Designing a nanobody against a DUF6950 domain-containing protein

A phenylalanine in a loop near the beginning of the target chain offers its ring to all three binding loops, or CDRs, of the starting nanobody. The target is a DUF6950 domain-containing protein, possibly just one domain of it. All structures here are computed, and every rise or fall in binding is a prediction that no experiment has checked.

Target sequence: MTRFSFWRPALAAYFDSVKDREFAWGTHDCALFSAGGVEAMTGIDFAAGYRGRYSSLAGGLRLLRAEGFATHADLAAKHFAEIHPSQAQVGDIAAIRADDAGLYALGLVQGARILFLSVEGGIGSSDLLSAERAFRI

Starting nanobody: QVQLQESGGGLVQAGGSLRLSCAASGSILSSYFVGWYRQAPGKLRELVAAITPIGITFYADSVKGRFTISRDNAKNTVYLQMNSLKAEDTAVYYCNAERPTRDELYDYWGQGTQVTVSS

In silico complex, binder last:
């Protein structure tokens, strides 16, 4: 996937535009936050088929499973080359284990950190080396 | 592919305003990264303002607070509103549209429109 010439300021402006947006399944969640960043850099929304079509975690997973994906990390794997997290660069997608049941939180790589949308609202961060999967954007 | 046509340039007194238009045909601009660039004689072309497909905008520091980029999807047109114009804003202004694919970044340029700010 090829990025716009000025993808760095576009991504920075994207973060600024969503920093105060409230968490809501199906409109602004960890997967849609990450997909929005990818769209800001490339013009491609890998979550276009999901946006606005669910209102709970369970609803989102149901849509994913109807298309044959177990998680939204598997959806990312359909669209982008999977790479080792240690090779991830600014603007790539990283997946970290969200909790017990094999769920992932998607985030956008920013150097040694992953930026992700917190359920409590706002943009949180985690260490890149805590990621289990990563995808080249 | 897309064809771009700039309009709205001209001669204006310092402190005045102009609105540039970039009208597109052949494809829908809302899926493109659209930038206004400018080039003064003897200088490199520079990005002035940009708007992403999702509507995020950003500006060069030299024009922040004075220039506004906007898009009218119904008219397939991107605008640059230029206020509080200065002599240093004198340049040819170009519209550029970018669309990445899996393997390539396609870009398209208009022919340019002259903006001249007199003191």
């Amino acid at each position: 996937m090829t990025r716009f010439s000025f993808w760095r300021p576009a991504l920075a402006a994207y973060f600024d535009s969503v920093k105060d947006r409230e968490f809501a399944w199906g409109t602004h969640d960890c997967a849609l936050f990450s997909a929005g960043g990818v769209e800001a850099m490339t013009g491609i929304d890998f979550a276009a088929g999901y946006r606005g079509r669910y209102s709970s975690l369970a609803g989102g997973l149901r849509l994913l499973r109807a298309e044959g994906f177990a998680t939204h990390a598997d959806l990312a794997a359909k669209h982008f080359a999977e790479i080792h997290p240690s090779q991830a660069q600014v603007g790539d997608i990283a997946a970290i284990r969200a909790d017990d049941a094999g769920l992932y939180a998607l985030g956008l790589v920013q150097g040694a950190r992953i930026l992700f949308l917190s359920v409590e609202g706002g943009i949180g961060s985690s260490d890149l080396l805590s990621a289990e999967r990563a995808f080249r954007i | 592919q897309v064809q771009l046509q700039e309009s709205g340039g001209g001669l204006v007194q310092a402190g005045g305003s102009l609105r540039l238009s970039c009208a597109a045909s052949g494809s829908i601009l809302s899926s493109y990264f659209v930038g206004w660039y400018r080039q003064a004689p003897g200088k490199l072309r520079e990005l002035v303002a940009a708007i992403t497909p999702i509507g995020i905008t950003f500006y060069a520091d030299s024009v922040k607070g004075r220039f506004t980029i906007s898009r009218d999807n119904a008219k397939n047109t991107v605008y640059l509103q230029m206020n509080s114009l200065k002599a240093e804003d004198t340049a040819v202004y170009y519209c550029n549209a970018e669309r990445p694919t899996r393997d390539e970044l396609y870009d398209y340029w208009g022919q340019g429109t002259q903006v001249t700010v007199s003191s």

Numbering runs sequentially along each chain rather than by an antibody scheme. Each candidate makes replacements in the template, the best nanobody so far, and is compared with it.

Problem: Binder Arg102 in CDR3 shares a backbone hydrogen bond with target Met1. What comes of changing arginine 102 to glutamine?

Solution: Computed binding holds about level, and the template stays. Gln102 makes the same bond, which probably depends little on the side chain.

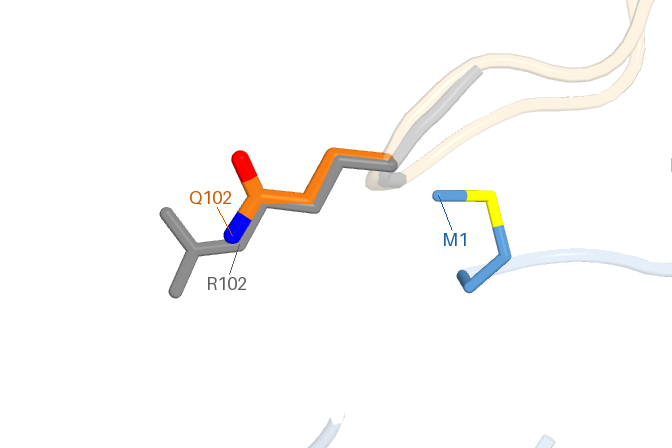
Arginine 102 to glutamine beside target Met1, with the old side chain gray, the new one orange and the target blue. These views use one predicted model apiece and draw its polar contacts as dashes; the description keeps to bonds found in a majority of the models.

Problem: In CDR2, Ile56 rests against Ala13 and Tyr14 on a target helix. How does isoleucine 56 to leucine fare?

Solution: The candidate outperforms in silico and becomes the template. Leu56 has the same partners, so the contacts alone do not explain the gain, though its different branching may fit this hydrophobic patch better.

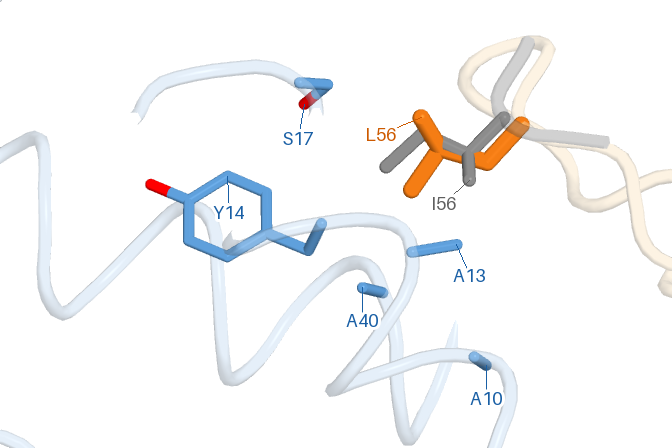
Isoleucine 56 to leucine, with target Ala10, Ala13, Tyr14, Ser17 and Ala40.

Problem: Binder Leu56 covers target Ala13 and Tyr14, while Glu98 in CDR3 hydrogen-bonds to target Ser5, including its backbone. What follows from leucine 56 to asparagine together with glutamate 98 to phenylalanine?

Solution: Computed binding goes down sharply, and neither replacement is kept. No reliable bound arrangement emerges. Asparagine brings a polar group to a hydrophobic patch and phenylalanine cannot make glutamate's hydrogen bonds, so either could be responsible.

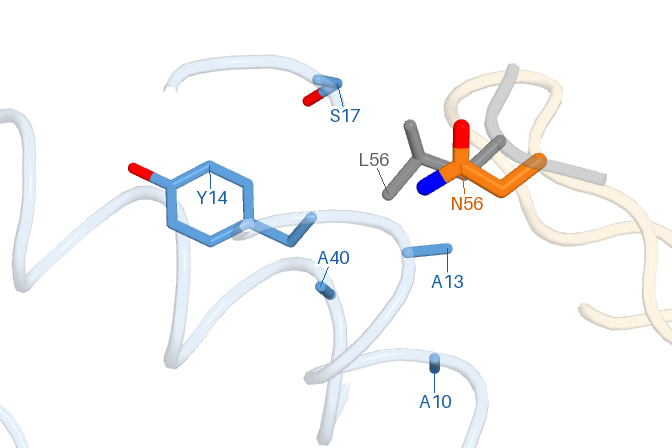
Leucine 56 to asparagine, with target Ala10, Ala13, Tyr14, Ser17 and Ala40.

Problem: The backbone of Glu104 in CDR3 hydrogen-bonds to target Thr2. What does glutamate 104 to alanine do?

Solution: The candidate roughly ties in silico, so Glu104 remains. Alanine preserves the backbone bond, suggesting that the acidic side chain adds little.

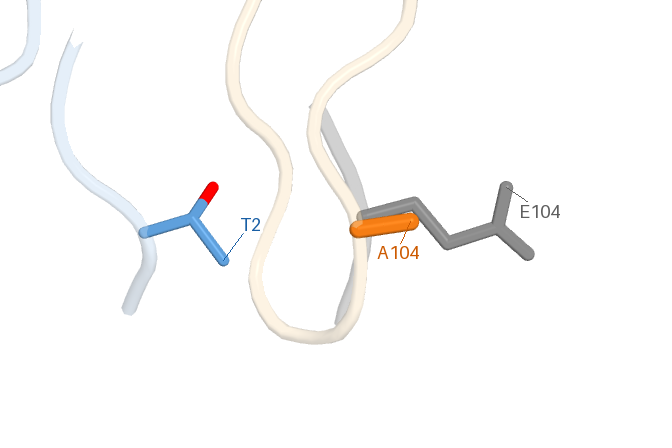
Glutamate 104 to alanine beside target Thr2.

Problem: Pro53 in CDR2 lies against target Phe4. Leu105 in CDR3, which meets that ring in the starting design, only grazes target Thr2, Arg3 and Ser5 in this template. What about proline 53 to histidine with leucine 105 to isoleucine?

Solution: Computed binding is essentially unchanged, and the template stands. His53 touches target Phe4, Glu39 and Gly43, and Ile105 meets target Thr2 and Phe4. The wider contact brings no net benefit, although opposing effects could be cancelling.

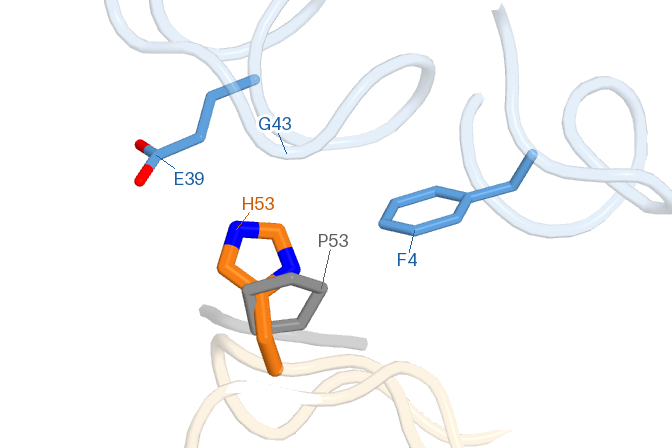
Proline 53 to histidine, with target Phe4, Glu39 and Gly43.

Problem: Ile54 in CDR2 sits on the target's helical Glu39 and Ala40. What is the effect of isoleucine 54 to phenylalanine?

Solution: It underperforms by a wide margin in silico and is dropped. Phe54 keeps target Glu39 but loses Ala40. Binder Phe33 gains target Ala40, Thr42 and Gly43, while binder Pro53 leaves Phe4 and Glu104 loses its bond to Thr2. The larger ring seems to shift the interface.

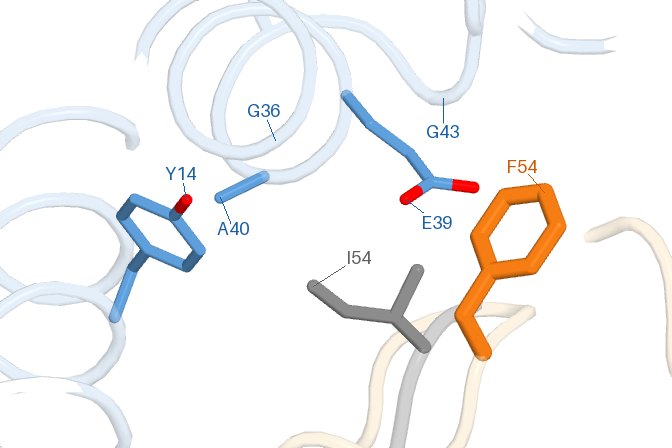
Isoleucine 54 to phenylalanine, with target Tyr14, Gly36, Glu39, Ala40 and Gly43.

Problem: Binder Leu105 lightly brushes target Thr2, Arg3 and Ser5. What happens on changing leucine 105 to serine?

Solution: Computed binding falls steeply, so leucine stays. The candidate cannot be placed on the target with confidence. Such light contacts do not explain the loss, but leucine's hydrophobic bulk may support the shape of CDR3.

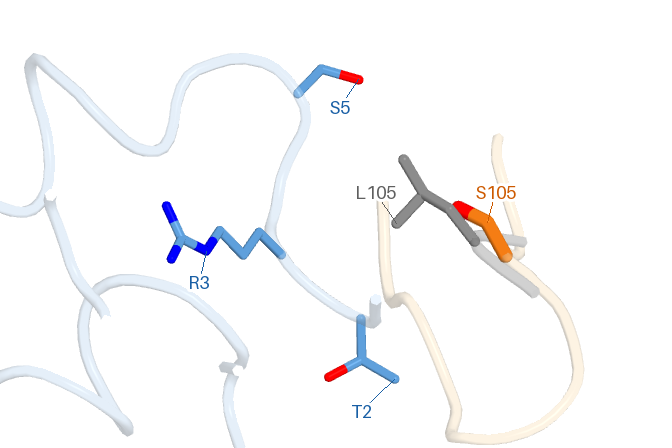
Leucine 105 to serine, with target Thr2, Arg3 and Ser5.

Problem: Phe58 in CDR2 nestles against target Phe6, Pro9 and Ala10. How does phenylalanine 58 to tryptophan compare?

Solution: This candidate greatly underperforms in silico and is set aside. Its bound position is uncertain. The double ring may be too large for the space where the target's loop meets its helix.

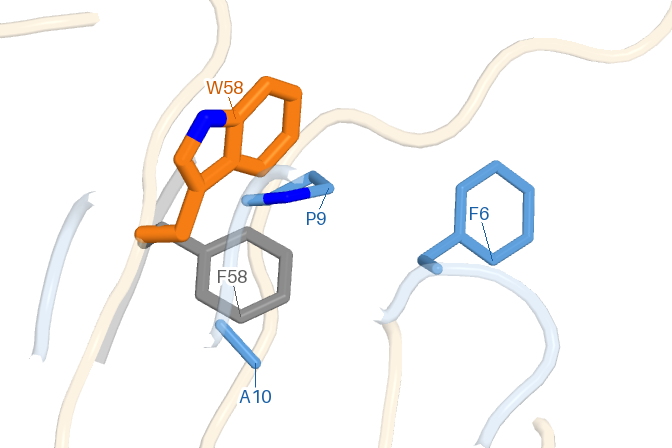
Phenylalanine 58 to tryptophan, with target Phe6, Pro9 and Ala10.

Problem: Phe33 in CDR1 contacts target Phe4, while Asp107 in CDR3 has no lasting target partner. What results from phenylalanine 33 to leucine plus aspartate 107 to serine?

Solution: Computed binding goes up, and both replacements enter the template. Leu33 still meets target Phe4, and Ser107 remains without a steady partner. A smaller hydrophobic side chain may accommodate the target ring better, but neither replacement can be credited alone.

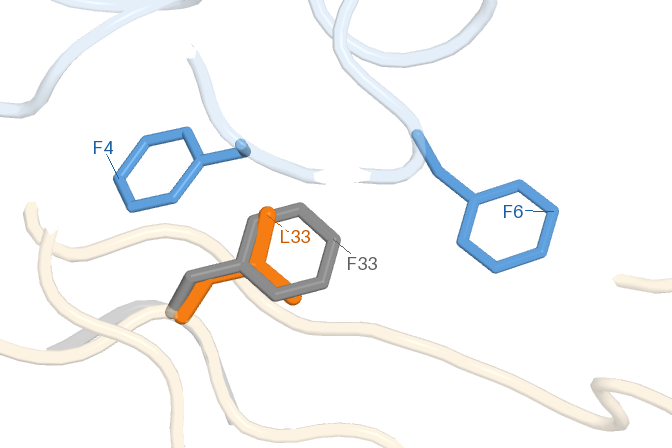
Phenylalanine 33 to leucine, with target Phe4 and Phe6.

Problem: Binder Leu33 touches target Phe4, and Pro100 in CDR3 touches target Thr2, Arg3, Phe4 and Thr42. What do leucine 33 to tyrosine and proline 100 to threonine do together?

Solution: The pair underperforms in silico and is not kept. Tyr33 contacts target Phe4 and Phe6 and hydrogen-bonds to the Phe6 backbone. Thr100 contacts target Thr2 and Phe4 and bonds to the Thr42 backbone. Binder Thr101, however, loses its backbone pairing with target Thr2. The new bonds may not repay that loss and the cost of burying polar groups.

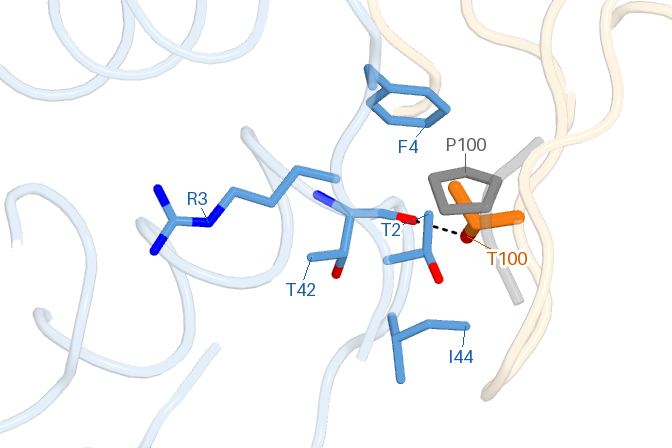
Proline 100 to threonine, with target Thr2, Arg3, Phe4, Thr42 and Ile44.

Problem: Binder Phe58 lies on target Phe6, Pro9 and Ala10, and binder Pro100 on target Thr2, Arg3, Phe4 and Thr42. How does phenylalanine 58 to leucine fare alongside proline 100 to lysine?

Solution: There is a large drop in computed binding, and the template is retained. No dependable model of the complex results. Leucine may underfill the ring's space, lysine may crowd a charge against target Phe4, or both.

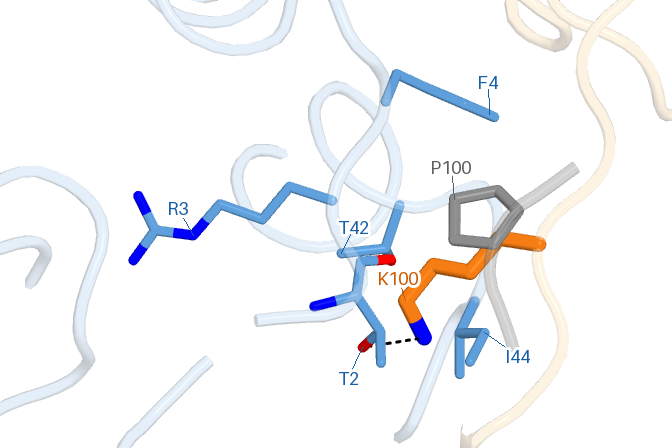
Proline 100 to lysine, with target Thr2, Arg3, Phe4, Thr42 and Ile44.

Problem: Binder Leu33 leans on target Phe4, and Thr57 in CDR2 skims target Ala13. What follows from leucine 33 to proline with threonine 57 to asparagine?

Solution: The candidate heavily underperforms in silico and is discarded. Pro33 touches target Phe4 and Phe6, while Asn57 has no stable contact. Target Phe6 gains binder Ala50 but loses Tyr37, binder Leu105 reaches Phe4, and binder Pro100 leaves Thr42. Proline may distort the backbone, though its effect is not isolated.

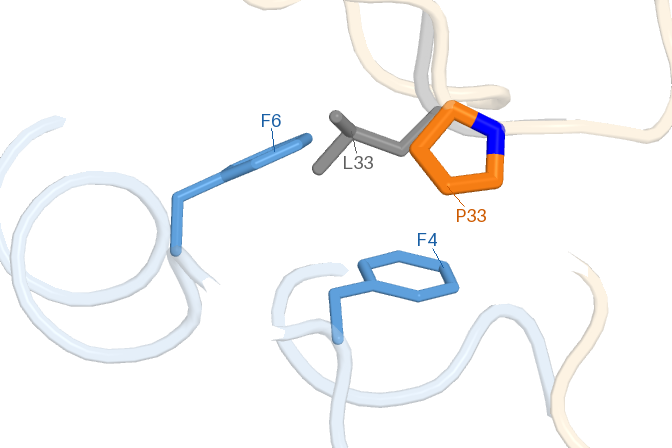
Leucine 33 to proline, with target Phe4 and Phe6.

Problem: Ile28 in CDR1 makes no persistent contact with the target. What does isoleucine 28 to threonine bring?

Solution: Computed binding hardly moves, and Ile28 stays. Thr28 is likewise unengaged, which probably explains the indifference.

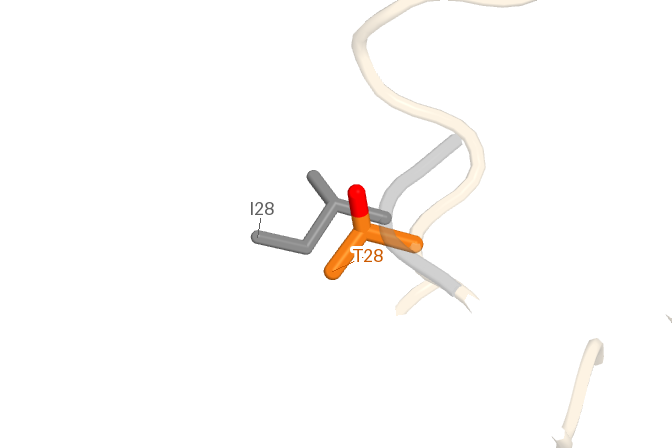
Isoleucine 28 to threonine, with no target residue near enough to draw.

Problem: Binder Pro100 rests among target Thr2, Arg3, Phe4 and Thr42. What comes of proline 100 to alanine?

Solution: This candidate outperforms the template in silico and takes its place. Ala100 keeps only target Phe4 and Thr42, but binder Leu105 now settles against Phe4. Removing the rigid proline ring without adding bulk may let CDR3 close more comfortably around that residue.

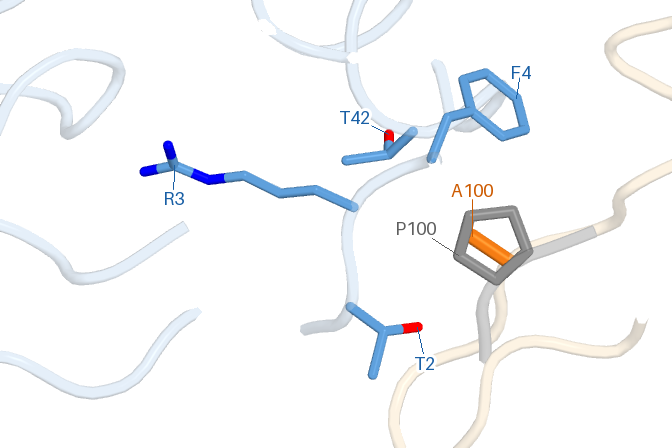
Proline 100 to alanine, with target Thr2, Arg3, Phe4 and Thr42.

Problem: Binder Leu105 now presses on target Phe4. How does leucine 105 to tyrosine compare?

Solution: Computed binding goes far down, and leucine is retained. Tyr105 leaves target Phe4 to touch Thr2 and hydrogen-bond to Ser5. Binder Glu98 gains contact with Phe4, but Ala100 loses target Thr42 and Thr101 loses its bonds to target Thr2. The bulky ring probably pushes CDR3 out of position.

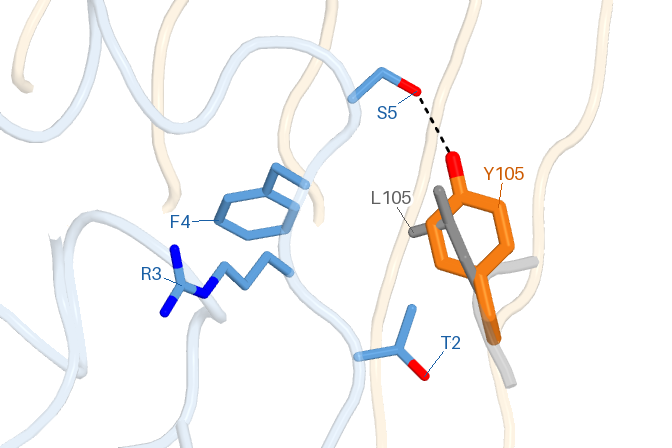
Leucine 105 to tyrosine, with target Thr2, Arg3, Phe4 and Ser5.

The best design overall carries phenylalanine 33 to leucine, isoleucine 56 to leucine, proline 100 to alanine and aspartate 107 to serine. It far outperforms the starting nanobody in silico, and its interface is predicted with confidence.

Final nanobody: QVQLQESGGGLVQAGGSLRLSCAASGSILSSYLVGWYRQAPGKLRELVAAITPIGLTFYADSVKGRFTISRDNAKNTVYLQMNSLKAEDTAVYYCNAERATRDELYSYWGQGTQVTVSS

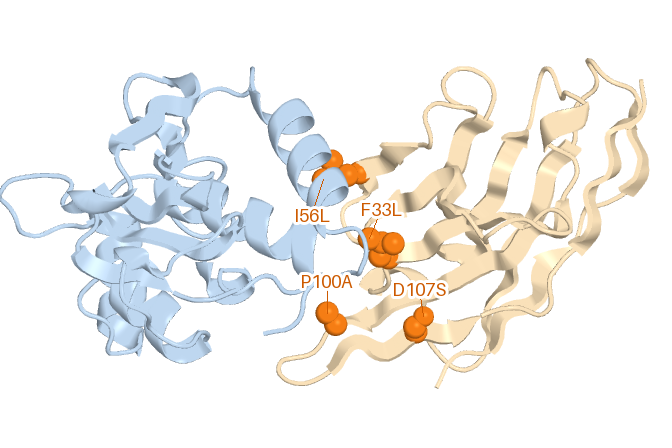
The final complex, with the target pale blue, the binder pale orange and side chains that differ from the start as orange spheres.

For this target, the predictions favor closely fitted hydrophobic cover for Phe4 and Phe6. Binder Leu33, Pro53, Ala100 and Leu105 surround the former, while Phe58 and the framework's Tyr37 and Leu47 meet the latter. Along the target helices, the preferred binder residues are isoleucine at 54, leucine at 56 and phenylalanine at 58. In CDR3, the models favor a small side chain at 100 and a medium aliphatic one at 105.

The favored designs also keep binder Glu98 bonded to target Ser5, and the backbone of binder Thr101, Arg102 and Glu104 bonded to target Met1 and Thr2. Side chains at binder positions 28, 102 and 104 appear to matter little. The predictions argue against larger rings at 54, 58 and 105, against serine at 105, and against new hydrogen bonds that come at the expense of the existing backbone pairing.